Nanobody variants against an RCK C-terminal domain-containing protein

The target, an RCK C-terminal domain-containing protein from Nocardiaceae (possibly one domain of it): MVLPEFDMGERIAHLVTGRMLDYIEFDDNYAMVRTTAPRAVIGMTLTGSGLRENFDVTVVAIKRRGGEFSYATPETVVVNSDQLIASGSIDCVESFADLV

The starting binder, a 125-residue nanobody: EVQLVESGGGLVQPGGSLRLSCAASGFDFNFYMMSWVRQAPGKGLEWVATISGTGRSKYYVDSVKGRFTISRDNAKKSLYLQMNSLRAEDTAVYYCARNVPGGNPYGPNAEFDHRGQGTLVTVSS

Modelled complex:
Amino acid sequence: MVLPEFDMGERIAHLVTGRMLDYIEFDDNYAMVRTTAPRAVIGMTLTGSGLRENFDVTVVAIKRRGGEFSYATPETVVVNSDQLIASGSIDCVESFADLV
Amino acid sequence: EVQLVESGGGLVQPGGSLRLSCAASGFDFNFYMMSWVRQAPGKGLEWVATISGTGRSKYYVDSVKGRFTISRDNAKKSLYLQMNSLRAEDTAVYYCARNVPGGNPYGPNAEFDHRGQGTLVTVSS
């Protein structure tokens, strides 16, 4: 059995830098990533952050410090110490993780 | 503090080329969509081109499509506009502009929260 491929190299780099806390790949070039909140979006609603238009990712869940993950809404305000789950194509979630 | 500094303007003959540069500092450059806007003498501000933070998506006003190319280098925090086949109507002060996150990203209603001092492009015989 041959392990598949170079997607491990980019994942390892983001894990070493702390940018990705978890990374899950699906079929059809799609992935989800768990990260801490990028500094640039702290204090913004998800809609006001422009992440969907700018990075082609959707934040699907947020975990507050001391709490549990729950679904995100367009009006959800990102605060410091939040963890985010974002979904999109592999290239897009990697670009999103570079913001962390 | 946010700074955007344009350069590369000058006098050029019709049909010529120029490359504009914008050095950005004081903010997370990779997060922002960036744009070029211009103001011809005696005219209002006109949106020219927009590029996404990753550089993957690029948008142009119809009058410059096929002649101008927007690009960015996130490692150098720099925005560029390659202008080819220049025409007299392209004469303007060109500004580097930072898009408002979540606002209208391109077109005549595009929204910006910062711009630089501008660089003058004159296309004349």

The site is mostly helical, spanning target Arg39 to Asp56 and Asp91 to Leu99. At the start, binder Phe31 in CDR1 lies against target Ala40, Val41, Met44, Ser49 and Leu99. Target Asn54 touches binder Met33 and hydrogen-bonds to the backbones of binder Phe31 and Gly53. Binder Thr54, Arg56 and Pro101 meet target Phe55, Cys92 and Met44, respectively.

Numbering is sequential along each chain and follows no antibody scheme. Each trial is compared with the parent sequence, the best design up to that point. Every structure and binding outcome here comes from computation rather than experiment.

1. Does Thr54→Asn make the nanobody a weaker binder? No, it is in fact predicted to be stronger. In CDR2, binder Thr54 rests against target Phe55, and asparagine keeps that contact while also reaching target Ser95. Its longer, polar side chain may suit a spot beside a serine hydroxyl. The swap is carried forward.

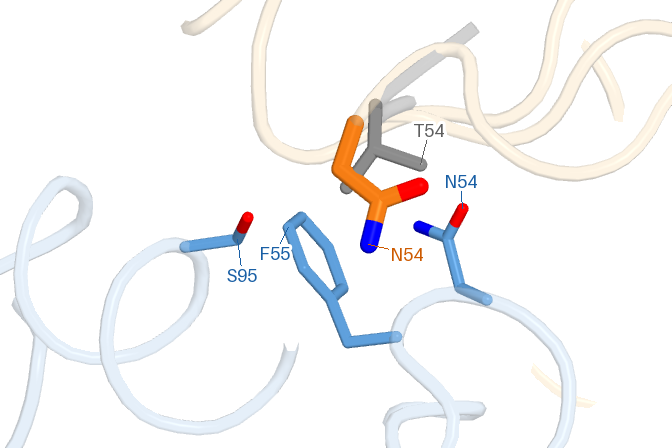
Binder Thr54→Asn, with the old side chain in gray, the new one in orange, and target Asn54, Phe55 and Ser95 in blue. Each close-up shows one of several predicted models, with close polar atoms joined by dashes; the text counts only contacts that most of the models share.

2. Is the variant with Asp28→Met and Gly102→Gln a stronger binder? No, it is predicted to be far weaker. In the parent sequence, Asp28 in CDR1 contacts target Ala40, and Gly102 in CDR3 grazes target Thr47 through Gly50. The variant cannot be placed reliably on the target. Lost charge or added bulk could be responsible, and this trial does not separate them.

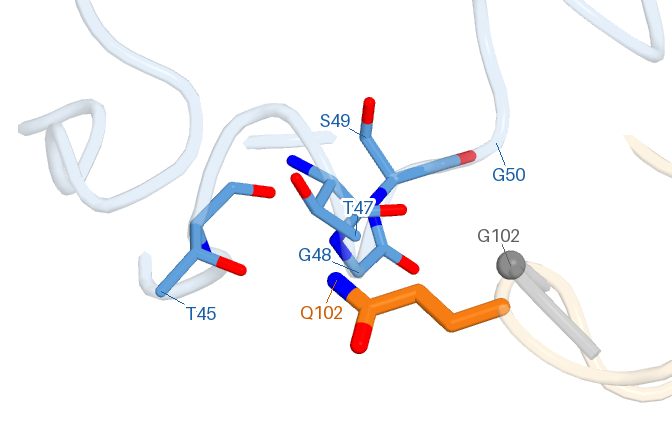
Binder Gly102→Gln, overlaid on the parent pose near target Thr45 and Thr47 through Gly50.

3. How would Tyr32→Glu change the interaction with the target? It is expected to weaken it greatly. Binder Tyr32, in CDR1, only brushes target Asn54, yet the glutamate variant has no dependable binding position. So light a contact does not explain the loss; the ring may instead support the loop that presents binder Phe31.

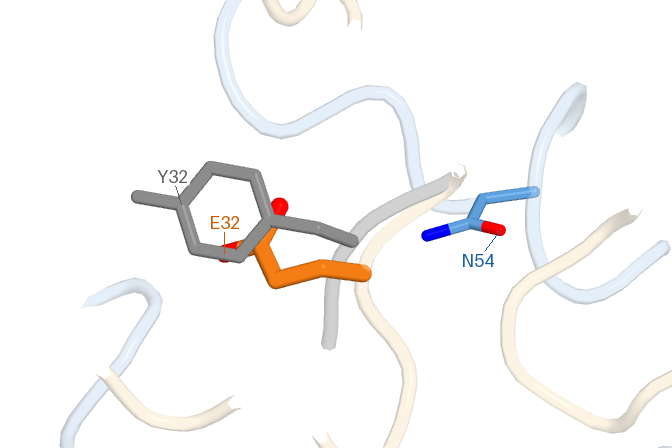
Binder Tyr32→Glu, overlaid on the parent pose beside target Asn54.

4. Might Asn109→Gly weaken binding? No, predicted binding is about equivalent. Neither residue makes a lasting target contact from this CDR3 position. Binder Asn54 loses its packing against target Ser95 at no evident cost, so that contact alone may not explain trial 1. The parent sequence keeps Asn109.

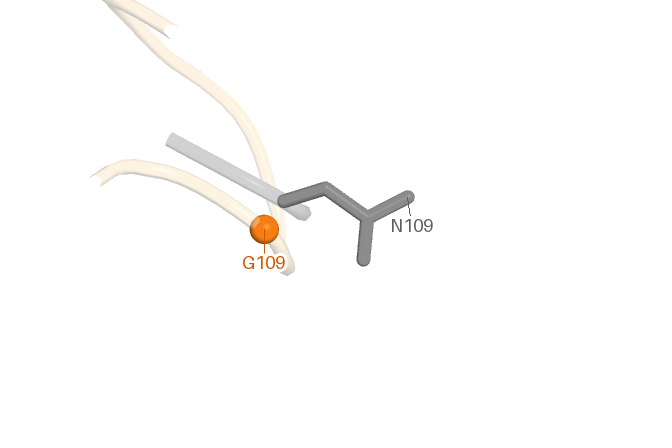
Binder Asn109→Gly, with no target residue close enough to be drawn.

5. Is the Tyr32→His variant a stronger binder? No, it is modelled as far weaker. The light touch of binder Tyr32 on target Asn54 gives way to an uncertain complex. With both histidine and glutamate faring badly, the position probably needs something of tyrosine's size or shape that a smaller, more polar side chain cannot supply.

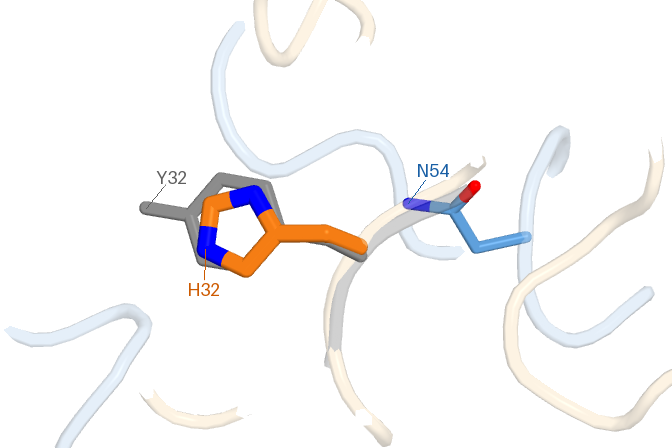
Binder Tyr32→His beside target Asn54.

6. What would Met33→Ile do to the interaction? It would sharply weaken it, by prediction. Binder Met33, in CDR1, lies against target Asn54, whereas the isoleucine variant finds no convincing fit. Both side chains are hydrophobic, so shape is the likelier cause: isoleucine branches next to the backbone, where methionine is slim.

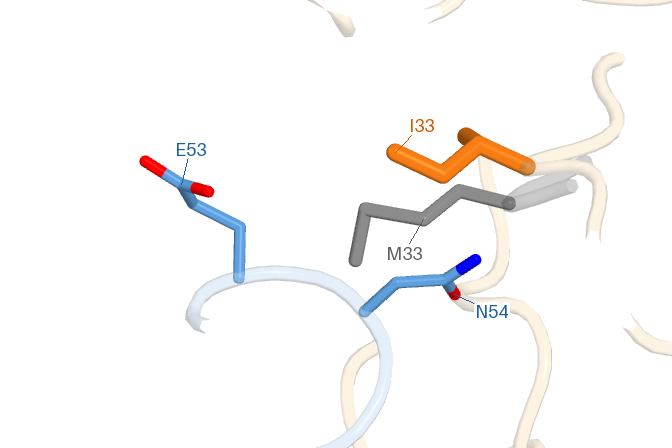
Binder Met33→Ile beside target Glu53 and Asn54.

7. Does Gly55→Ser make for a weaker binder? On the contrary, it is computed to be stronger. Neither residue holds a steady contact with the target, so direct contacts do not explain the gain. Serine allows fewer backbone conformations than glycine and may steady CDR2 between binder Asn54 and Arg56. The swap joins Asn54 in the parent sequence.

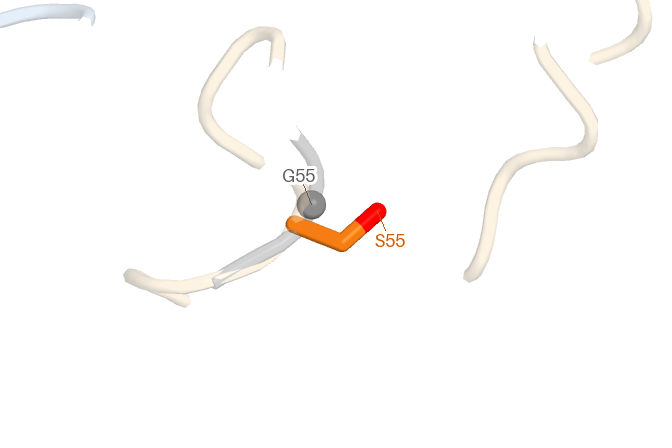
Binder Gly55→Ser, with no target residue near enough to appear.

8. Do Met33→Leu and Arg56→Leu together give a stronger binder? No, the prediction is a far weaker one. Beforehand, binder Met33 contacts target Asn54, while Arg56 in CDR2 forms a salt bridge with target Asp91 and leans on target Cys92. Afterwards, no trustworthy complex emerges. Leucine cannot pair with a carboxylate, which offers a plausible reason, but the swap at position 33 may also contribute.

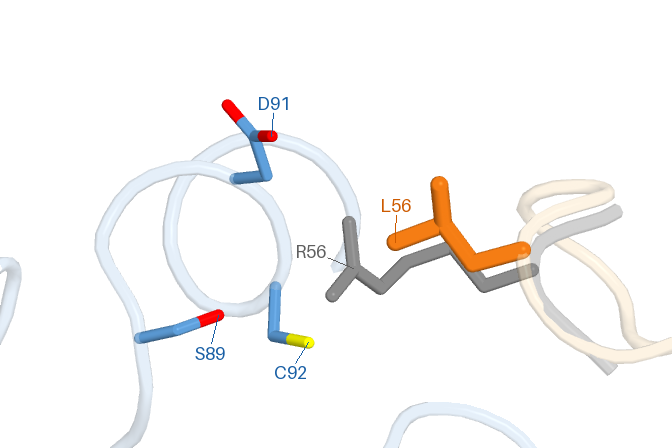
Binder Arg56→Leu near target Ser89, Asp91 and Cys92.

9. How would Met33→Phe with Ser57→Lys change the interaction? The pair is predicted to strengthen it. Binder Phe33 keeps methionine's contact with target Asn54 and adds target Glu53. In CDR2, Ser57 hardly reaches target Asp56, but the long, positive lysine forms a salt bridge with it and a hydrogen bond to the backbone of target Glu53. Binder Gly102 also gains a backbone-to-backbone hydrogen bond with target Gly48. Neither swap can be credited alone, and both are carried forward.

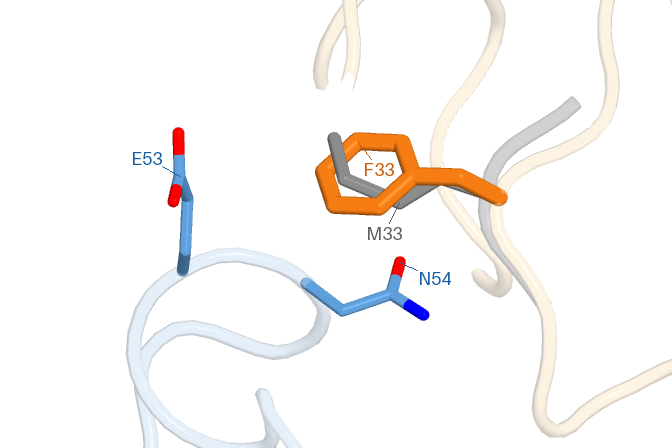
Binder Met33→Phe beside target Glu53 and Asn54.

10. Might Pro101→Thr make the nanobody a weaker binder? Yes, it is predicted to be weaker. Binder Pro101, in CDR3, sits against target Met44, and threonine retains that contact and adds target Ser49. However, the hydrogen bonds from binder Gly102 to target Gly48 and from binder Asn54 to target Ser95, both present in the parent sequence, disappear. Proline's rigid ring may hold the loop in a shape worth more than the added contact.

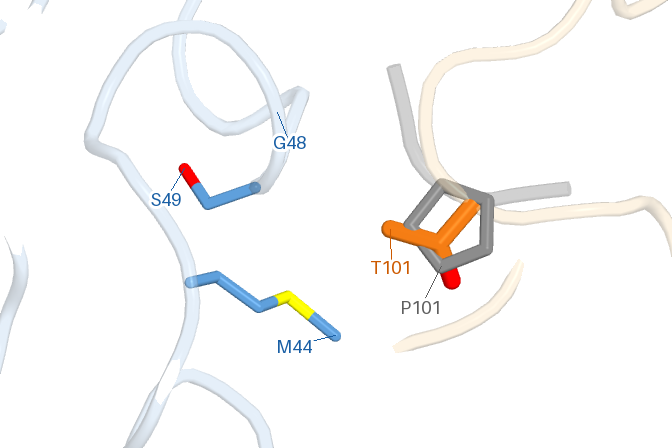
Binder Pro101→Thr near target Met44, Gly48 and Ser49.

11. Is the Phe31→Tyr variant a stronger binder? No, its computed binding is far weaker. Like phenylalanine, tyrosine contacts target Ala40, Val41, Met44 and Leu99 and bonds through its backbone to target Asn54. It also reaches target Leu51 and trades packing on target Ser49 for a hydrogen bond to that residue's backbone. Meanwhile, binder Asn54 loses its hydrogen bond to target Ser95. The hydroxyl may be costly to bury in this largely hydrophobic pocket, or may shift the binder.

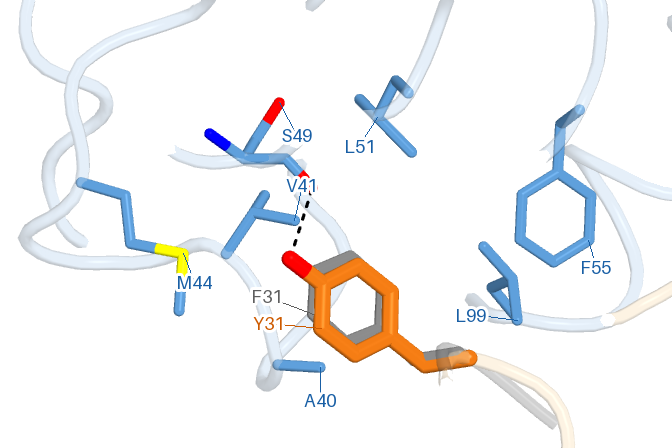
Binder Phe31→Tyr among target Ala40, Val41, Met44, Ser49, Leu51, Phe55 and Leu99.

12. How would Phe31→Gln with Ser52→His affect binding? They are expected to weaken it severely. Binder Phe31 fills the hydrophobic pocket and Ser52, in CDR2, skims target Asn54, but the variant has no reliable placement. A polar amide is probably a poor substitute for the ring, and histidine may crowd its neighbors; their effects cannot be told apart here.

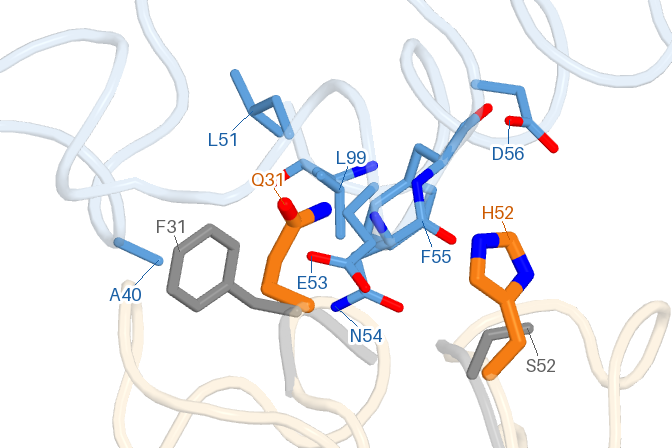
Binder Phe31→Gln and Ser52→His, overlaid on the parent pose near target Ala40, Leu51, Glu53 through Asp56, and Leu99.

13. Does Gly102→Met weaken the binder? Yes, and the predicted loss is large. The backbone of binder Gly102 hydrogen-bonds to that of target Gly48, while with methionine the complex is no longer well defined. Such a close approach between chains probably leaves no room for a long side chain, which would also fit trial 2.

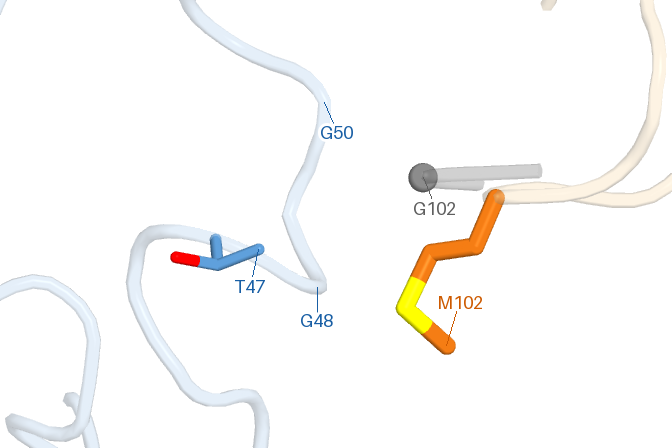
Binder Gly102→Met near target Thr47, Gly48 and Gly50.

14. Is the variant with Asn30→Asp and Phe33→Met a stronger binder? No, it is predicted to bind about as well. Either residue at CDR1 position 30 only grazes target Phe55 and Leu99. Binder Met33 keeps target Asn54 but gives up target Glu53, which instead gains a salt bridge with binder Lys57 and a hydrogen bond with binder Tyr59. Binder Ser52 also settles against target Asn54. These contacts may compensate, suggesting that the ring at position 33 is dispensable. The parent sequence stays unchanged.

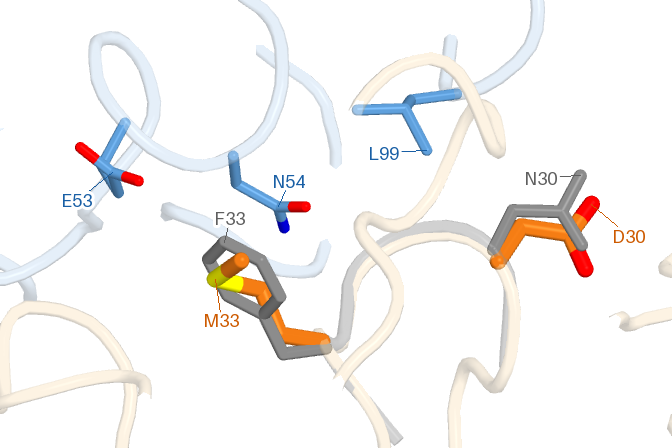
Binder Phe33→Met and Asn30→Asp with target Glu53, Asn54 and Leu99.

15. What would Ser52→Thr with Gly102→Gln do to the interaction? They would greatly weaken it, as modelled. In the parent sequence, Ser52 lightly touches target Asn54 and Gly102 bonds to the backbone of target Gly48; the variant yields no credible arrangement. Crowding at position 102 would agree with trial 13, although threonine's own effect is unknown.

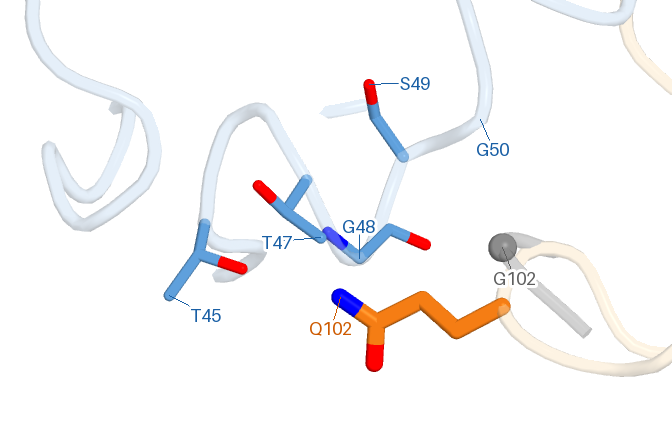
Binder Gly102→Gln, overlaid on the parent pose beside target Thr45 and Thr47 through Gly50.

16. Might Lys57→Arg give a weaker binder? Yes, predicted binding is weaker. Arginine preserves both the salt bridge with target Asp56 and the hydrogen bond to the backbone of target Glu53. Binder Asn54, however, loses its packing and hydrogen bond with target Ser95. The bulkier charged group may nudge CDR2, so that even a conservative swap has a cost elsewhere in the loop.

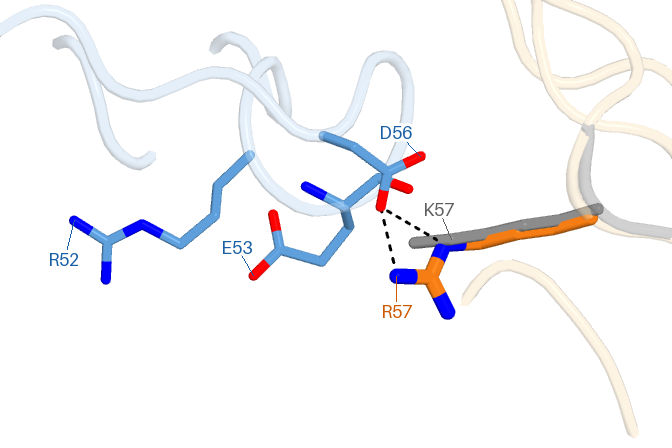
Binder Lys57→Arg near target Arg52, Glu53 and Asp56.

17. Is the Pro101→Ile variant a stronger binder? No, it is expected to be far weaker. Binder Pro101 contacts target Met44, and although isoleucine is chemically a good partner for methionine, the variant cannot be positioned with confidence. Threonine and isoleucine both lack the ring and branch near the backbone, so loop geometry probably matters more here than hydrophobicity.

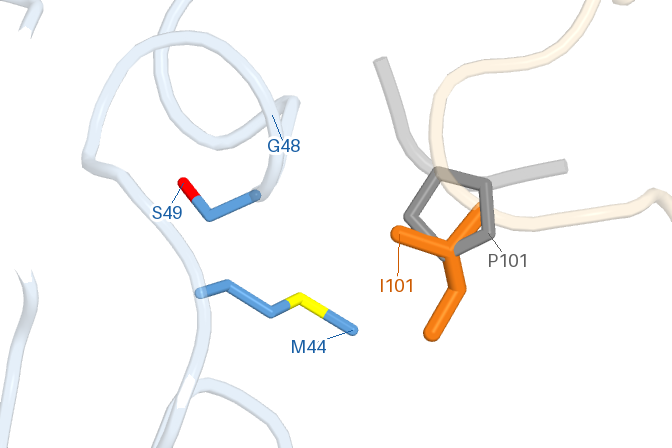
Binder Pro101→Ile near target Met44, Gly48 and Ser49.

18. How would Gly53→Trp change the interaction? It is predicted to weaken it drastically. Binder Gly53, in CDR2, makes a backbone hydrogen bond to target Asn54, and the tryptophan variant has no clear binding position. The large indole probably keeps the loop from approaching the target closely enough.

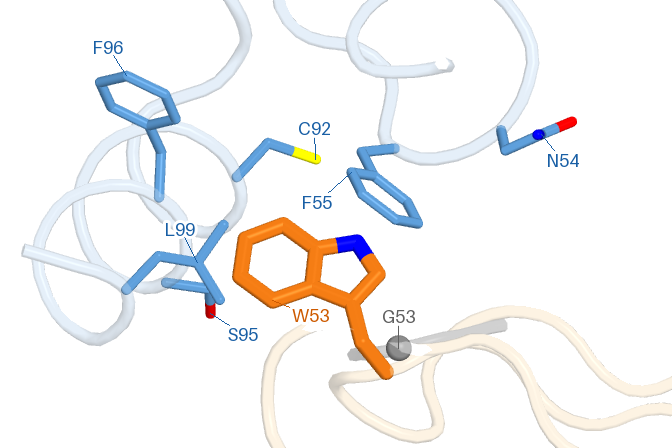
Binder Gly53→Trp among target Asn54, Phe55, Cys92, Ser95, Phe96 and Leu99.

The best design overall is the variant from trial 9, which carries Met33→Phe, Thr54→Asn, Gly55→Ser and Ser57→Lys. It is predicted to bind far better than the start, with a confidently modelled interface.

Its sequence: EVQLVESGGGLVQPGGSLRLSCAASGFDFNFYFMSWVRQAPGKGLEWVATISGNSRKKYYVDSVKGRFTISRDNAKKSLYLQMNSLRAEDTAVYYCARNVPGGNPYGPNAEFDHRGQGTLVTVSS

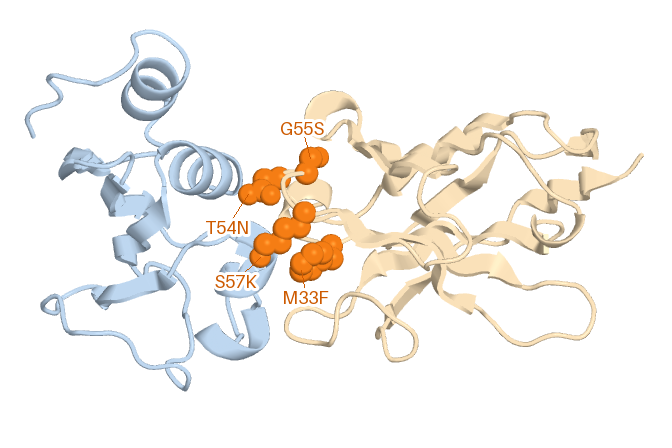
The whole final complex, with the target in pale blue, the binder in pale orange, and side chains that differ from the start as orange spheres.

For this target, the predictions favor a hydrophobic anchor surrounded by close backbone contacts. Binder Phe31 supplies the anchor, against target Ala40, Val41, Met44, Ser49 and Leu99. Glycine is favored at binder positions 53 and 102, whose backbones bond to target Asn54 and Gly48, and proline at 101, against target Met44. Binder position 33 accepts phenylalanine or methionine beside target Asn54.

Around this core, the favored design matches charges: binder Asp28 with target Arg39, binder Arg56 with target Asp91, and binder Lys57 with target Asp56, although no trial isolates the worth of these salt bridges. Asparagine at binder position 54 suits target Phe55 and Ser95. Binder Tyr32 and Ser55 are favored despite little or no target contact, perhaps because they support their loops.

The predictions argue against an added hydroxyl at binder position 31, glutamate or histidine at 32, isoleucine at 33, bulk at 53 or 102, arginine at 57, and threonine or isoleucine at 101. They also favor checking the whole interface after each swap, since a side chain can keep or gain contacts while hydrogen bonds are lost elsewhere.